User: The target is a bacterial acylphosphatase: MSRVKLRIRGRVQGVGFRHFARLEAEKYGLVGHTKNRIDGSVEIEVQGDKTSIQSFIGAMHIGPGYAEVGSVEITEIEENPYEKTFRVIF

The starting nanobody, numbered sequentially, is: QVQLVESGGGLVQSGDSLRLSCTASGRISSDYEMGWYRQAPGKRRELVADINSKGITQYADSVKGRFTISRDNTKDTVYLQMNSLKPEDTAVYYCNADGDVSGPPYWGKGTQVTVSS

How does it sit?

Model: The structures and binding effects described here are computed, not measured. The nanobody's CDR3 and framework meet the target's Q13–G16 loop, its E33 and D98 form salt bridges with target R18, and CDR2 gathers around target F90. Substitutions are always in the nanobody, and the residues they touch are the target's. Each trial is compared with the baseline, the best design so far.

User: What do G99P and P105D do?

Model: G99 grazes H19, while P105 rests on G14, V15 and Y66. Predicted binding is greatly reduced, with no reliable pose. Proline may constrain CDR3, or aspartate may suit the nonpolar contact poorly.

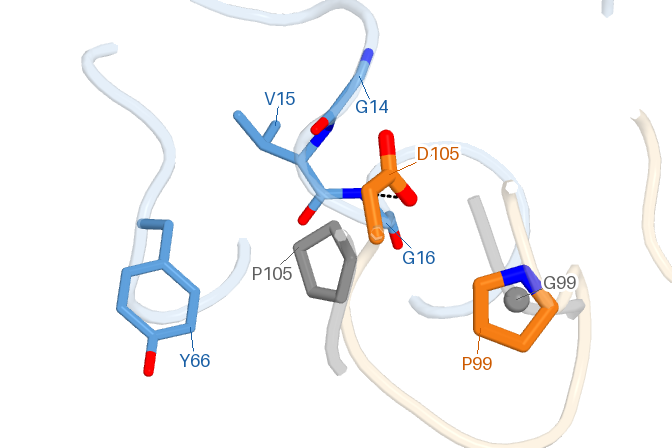
G99P and P105D near G14, V15 and Y66, with old side chains gray, new ones orange and target residues blue. Dashes in these pictures mark polar contacts in a single prediction; the description keeps to bonds found in a majority of the models.

User: And D50I with P105R?

Model: D50 lies against F90, and P105 against G14, V15 and Y66. Computed binding goes down sharply, and the placement is uncertain. Either substitution could disturb the packing.

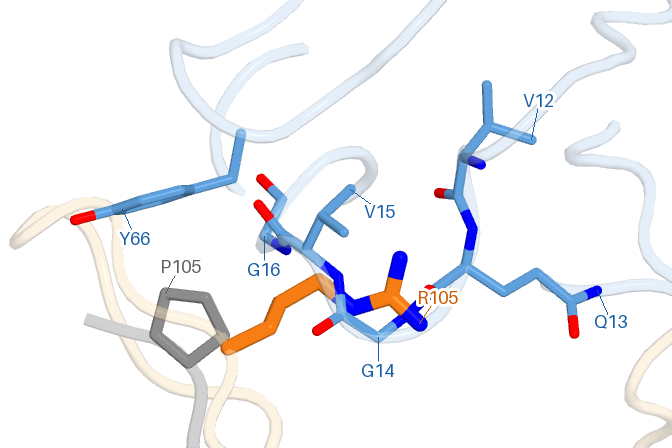
P105R overlaid on the baseline pose near G14, V15 and Y66.

User: What about T57L and Q58V?

Model: T57 skims F90, and Q58 packs against I38 and F90. The variant is far inferior by the score and has no dependable pose. Valine may be too short to replace glutamine, though leucine could share the blame.

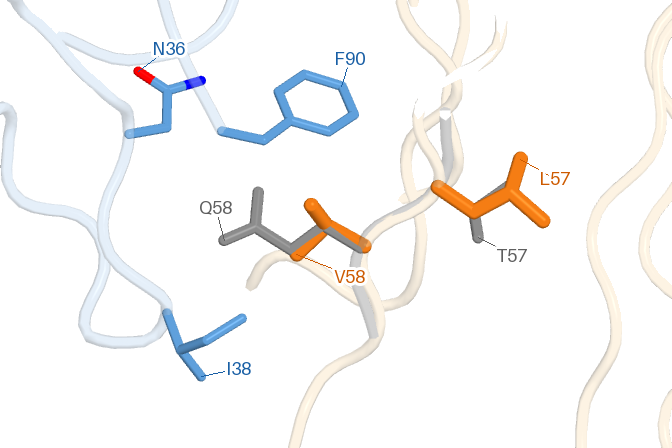
T57L and Q58V overlaid on the baseline pose beside N36, I38 and F90.

User: Q58R and D98E?

Model: Q58 contacts I38 and F90. D98 touches G14, hydrogen-bonds to the G16 backbone and pairs with R18. The modelled interface improves, making this the baseline. R58 keeps F90 and hydrogen-bonds to the N36 backbone, while E98 retains the salt bridge and bonds to both glycine backbones. Longer polar side chains probably reach these groups more easily. Elsewhere, nanobody A60 loses I38, and nanobody R45 approaches the like-charged R11.

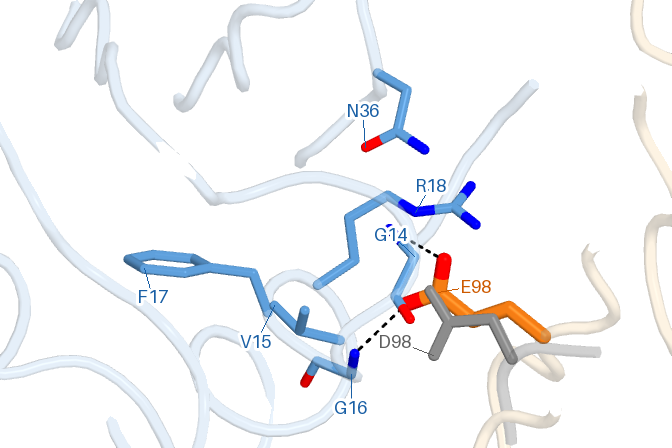
D98E beside G14, G16 and R18.

User: How do R58W and V101M fare?

Model: R58 engages the N36 backbone and F90, while V101 brushes H19 and R22. The pair is predicted to weaken binding greatly, leaving no trustworthy pose. A rigid tryptophan may be unable to follow arginine's path.

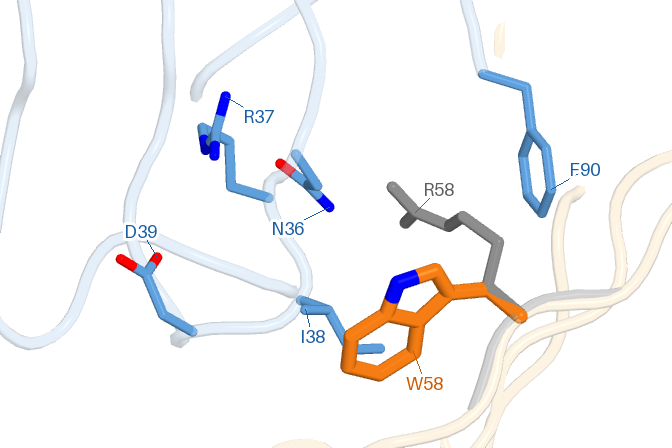
R58W overlaid on the baseline pose near N36, I38 and F90.

User: What happens with I56E and D100Y?

Model: I56 rests on F90. D100 touches V88, and its backbone hydrogen-bonds to R22. Predicted binding is improved, and both are carried forward. E56 still meets F90, Y100 only grazes V88, I89 and F90, and nanobody R58 now also packs against N36 and I38. That closer fit may help, but the substituted residues' own contacts do not explain the gain.

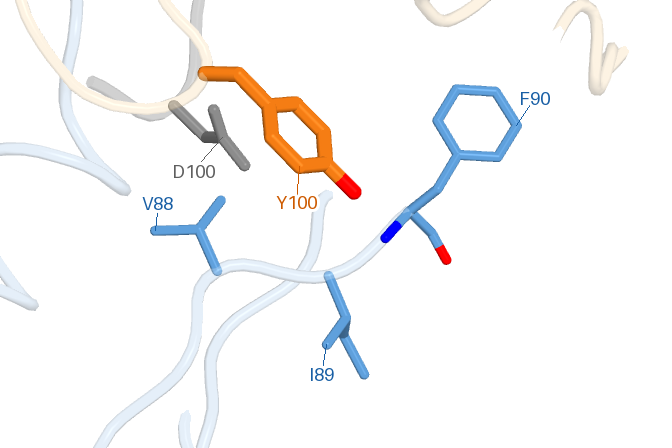
D100Y beside V88, I89 and F90.

User: And E98F with S102L?

Model: E98 pairs with R18 and now hydrogen-bonds to the backbones of G14, G16 and F17. S102 skims H19. The modelled interface deteriorates badly, with no convincing pose. Phenylalanine can make none of glutamate's polar bonds, which is the likelier cause.

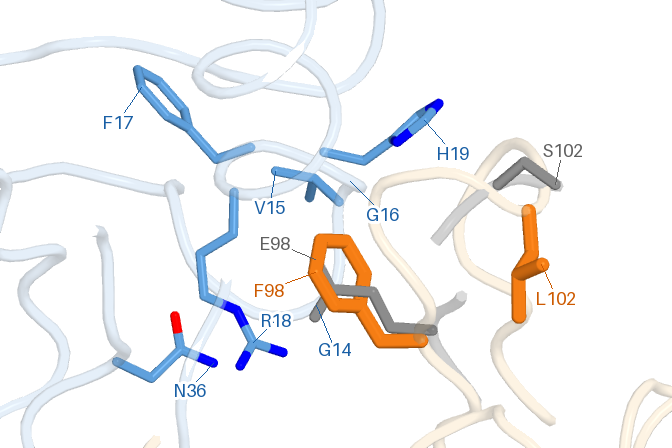
E98F and S102L overlaid on the baseline pose near G14–H19.

User: What about R58L and P105L?

Model: R58 bonds to the N36 backbone and lies against N36, I38 and F90, while P105 contacts V15 and Y66. Computed binding goes down steeply, and the pose is unresolved. Leucine offers neither arginine's hydrogen bond nor proline's rigidity, and either loss could matter.

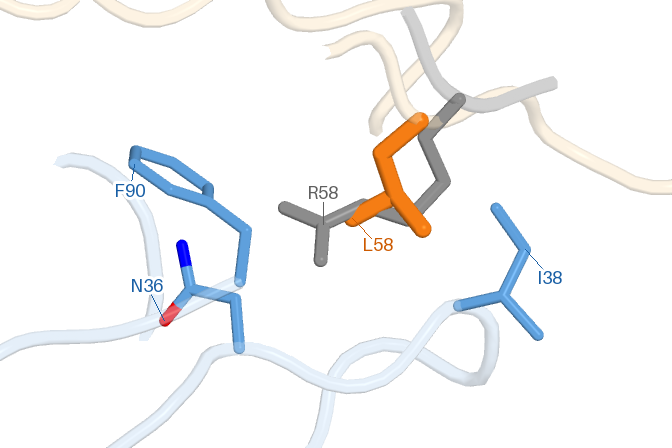
R58L near N36, I38 and F90.

User: I51V and V101L?

Model: I51 grazes F90, and the V101 backbone hydrogen-bonds to H19 and R22. Predicted binding is essentially unchanged, so the baseline stays. V51 remains peripheral. L101 keeps only the R22 bond, and the nanobody's Y100 backbone gains one to R22. Backbone contacts plausibly depend little on these side chains.

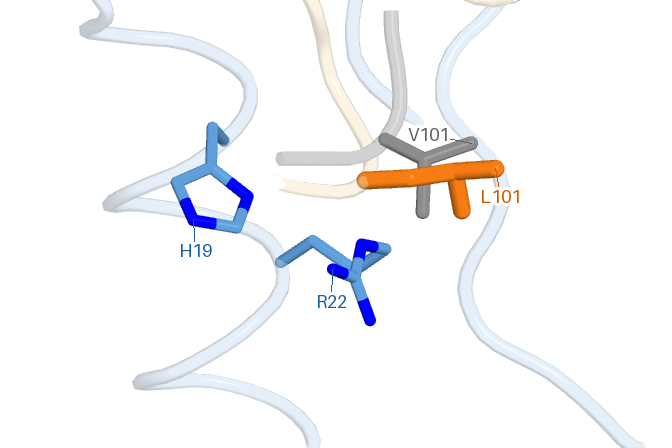
V101L beside H19 and R22.

User: How about Y100K and V101I?

Model: Y100 brushes V88, I89 and F90, while V101 bonds through its backbone to H19 and R22. The variant is about level by the score and is not kept. K100 packs against V88, and I101 preserves the backbone bonds, suggesting that position 100 needs no aromatic ring.

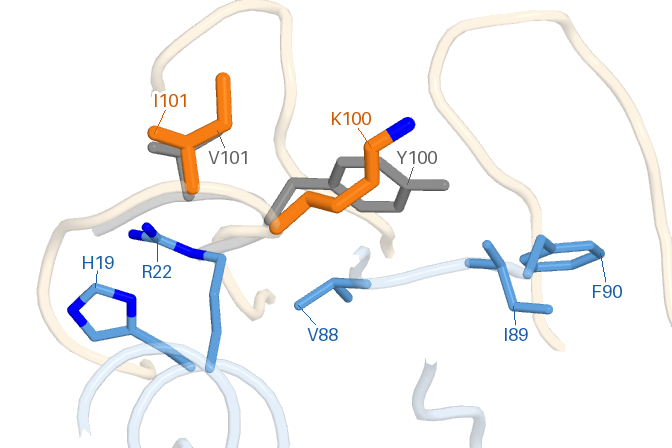
Y100K and V101I near H19, R22 and V88–F90.

User: What do D50E and I51Y do?

Model: D50 rests against F90, which I51 only skims. Together they are predicted to weaken binding markedly. E50 keeps F90, pairs with R18 and hydrogen-bonds to N36, while Y51 makes no lasting contact. Nanobody Y37 trades its Q13 hydrogen bond for one to the G14 backbone, and Y100 meets H19, but E33 loses F90 and L47 loses I38. The new bonds seem to come at the expense of the existing fit.

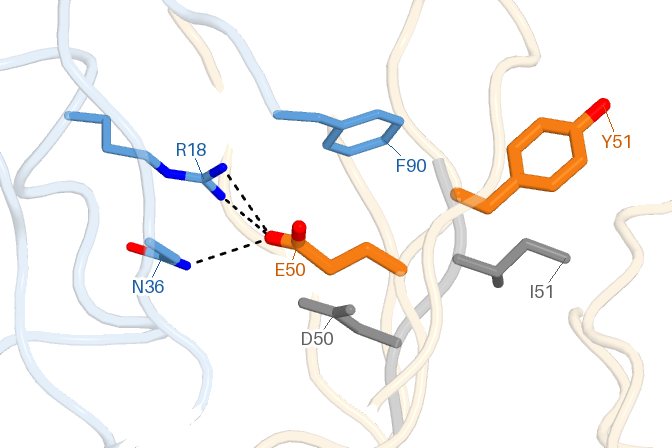
D50E and I51Y near R18, N36 and F90.

User: And V101S with G103Y?

Model: The V101 backbone bonds to H19 and R22, while G103 has no consistent contact. This design is superior by the score and becomes the baseline. S101 only brushes H19 and R22, but Y103 packs against G16, H19 and F20 and hydrogen-bonds to the F20 backbone. The ring probably covers unused helix surface, though its effect is not isolated.

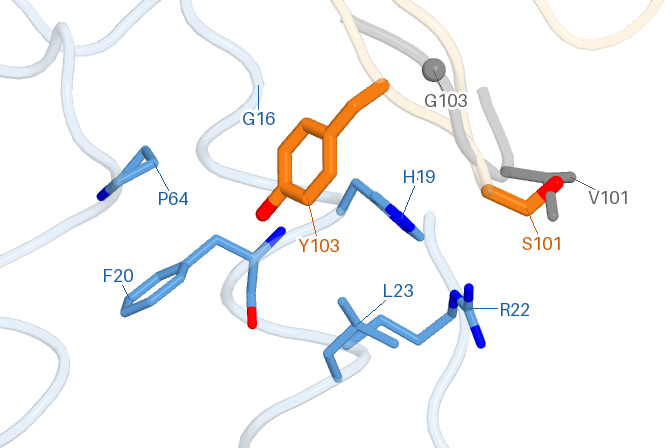
V101S and G103Y near G16, H19, F20 and R22.

User: What about I51V and Y59R?

Model: I51 grazes F90, and Y59 grazes I38. Computed binding holds roughly steady, and the baseline stands. Both replacements stay marginal, which likely explains the indifference, although nanobody R58 now lies near the like-charged R18.

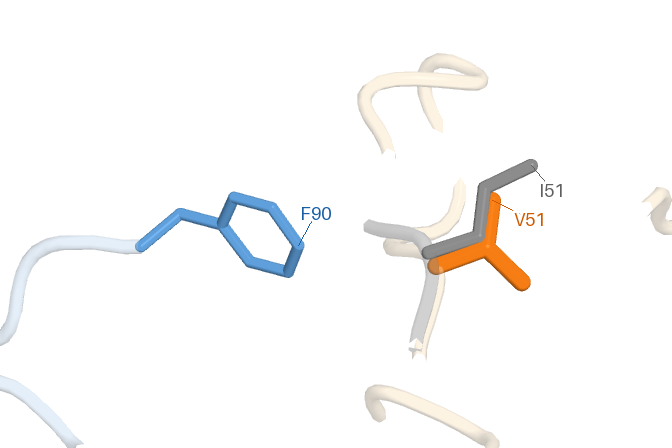
I51V beside F90.

User: Y59R with S102R?

Model: Y59 skims I38, and S102 skims H19. The modelled interface is about as good as before, so neither is adopted. The arginines touch those same residues lightly, apparently adding little, and nanobody Y103 loses its bond to the F20 backbone.

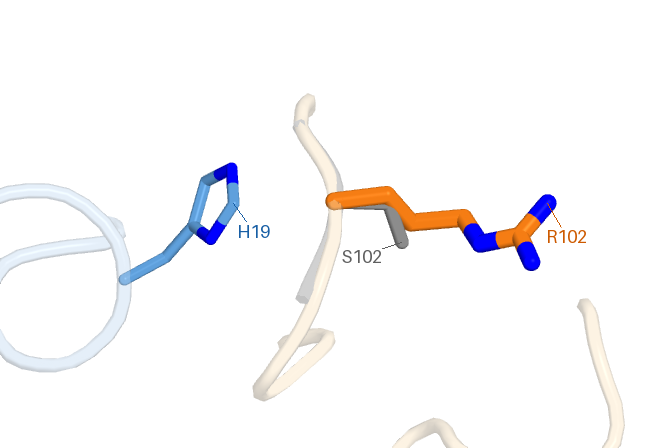
S102R beside H19.

User: How do D50S and T57K fare?

Model: D50 packs against F90, and T57 brushes it. Predicted binding is heavily reduced, with no reliable placement. Shorter, longer and nonpolar replacements of D50 have all fared poorly, hinting that aspartate's size and charge both matter, but each came with another substitution.

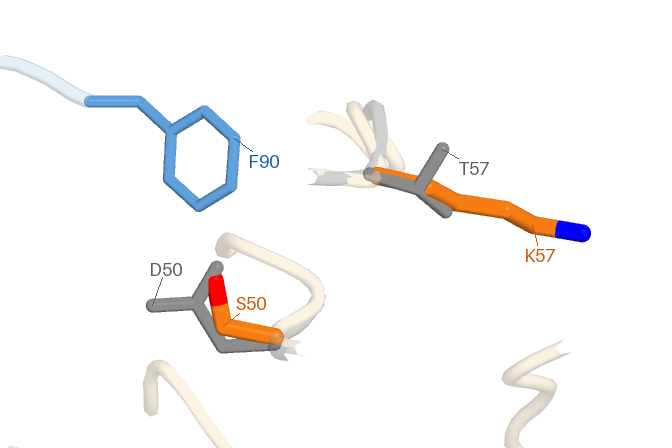
D50S and T57K overlaid on the baseline pose beside F90.

User: And E33R with Y103F?

Model: E33 pairs with R18 and touches F90. Y103 covers G16, H19 and F20 and bonds to the F20 backbone. The variant is much inferior by the score, and its pose is uncertain. Arginine probably turns attraction to R18 into repulsion, while phenylalanine also lacks tyrosine's hydroxyl.

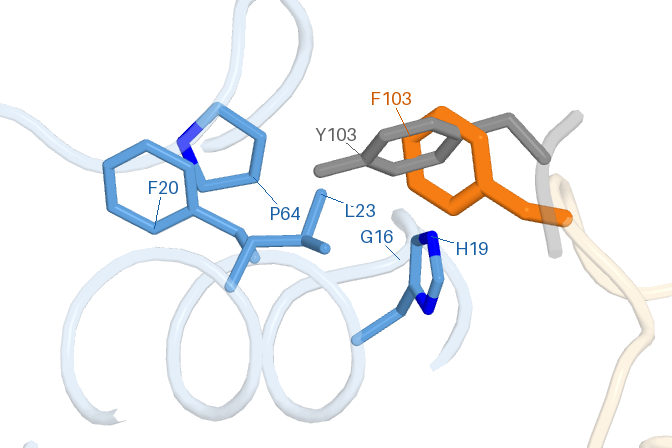
Y103F near G16, H19 and F20.

User: Which design is best overall, and what does this target want?

Model: The best carries I56E, Q58R, D98E, D100Y, V101S and G103Y. It is far superior to the start by the score, with a confidently predicted interface: QVQLVESGGGLVQSGDSLRLSCTASGRISSDYEMGWYRQAPGKRRELVADINSKGETRYADSVKGRFTISRDNTKDTVYLQMNSLKPEDTAVYYCNAEGYSSYPPYWGKGTQVTVSS

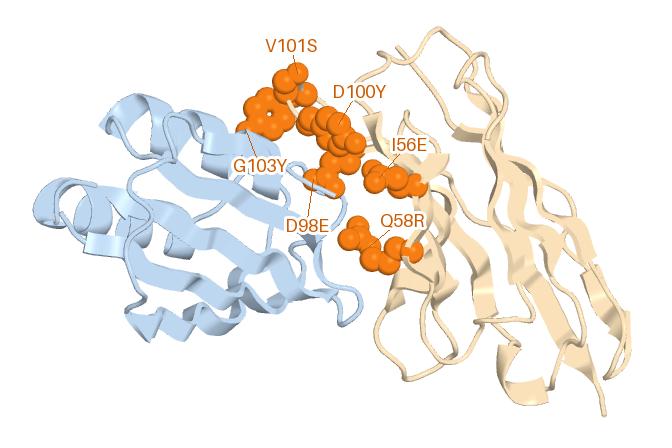
The final complex, with the target pale blue, the nanobody pale orange and side chains that differ from the start as orange spheres.

The predictions favor acidic nanobody residues at 33 and 98 facing target R18, with glutamate at 98 also reaching the G14–F17 backbone. They favor arginine at 58 against target N36, I38 and F90, and tyrosine at 103 against target H19 and F20. The nanobody's D50, N52 and E56 surround target F90, while its Y37, N96, P105 and W107 hold the target's Q13–V15 stretch.

Nanobody positions 59 and 100–102 look tolerant, as does valine at 51. Since every substitution came paired, the cautions are inferences: avoid hydrophobic residues at 58 or 98, a positive charge at 33, and replacing D50 or P105.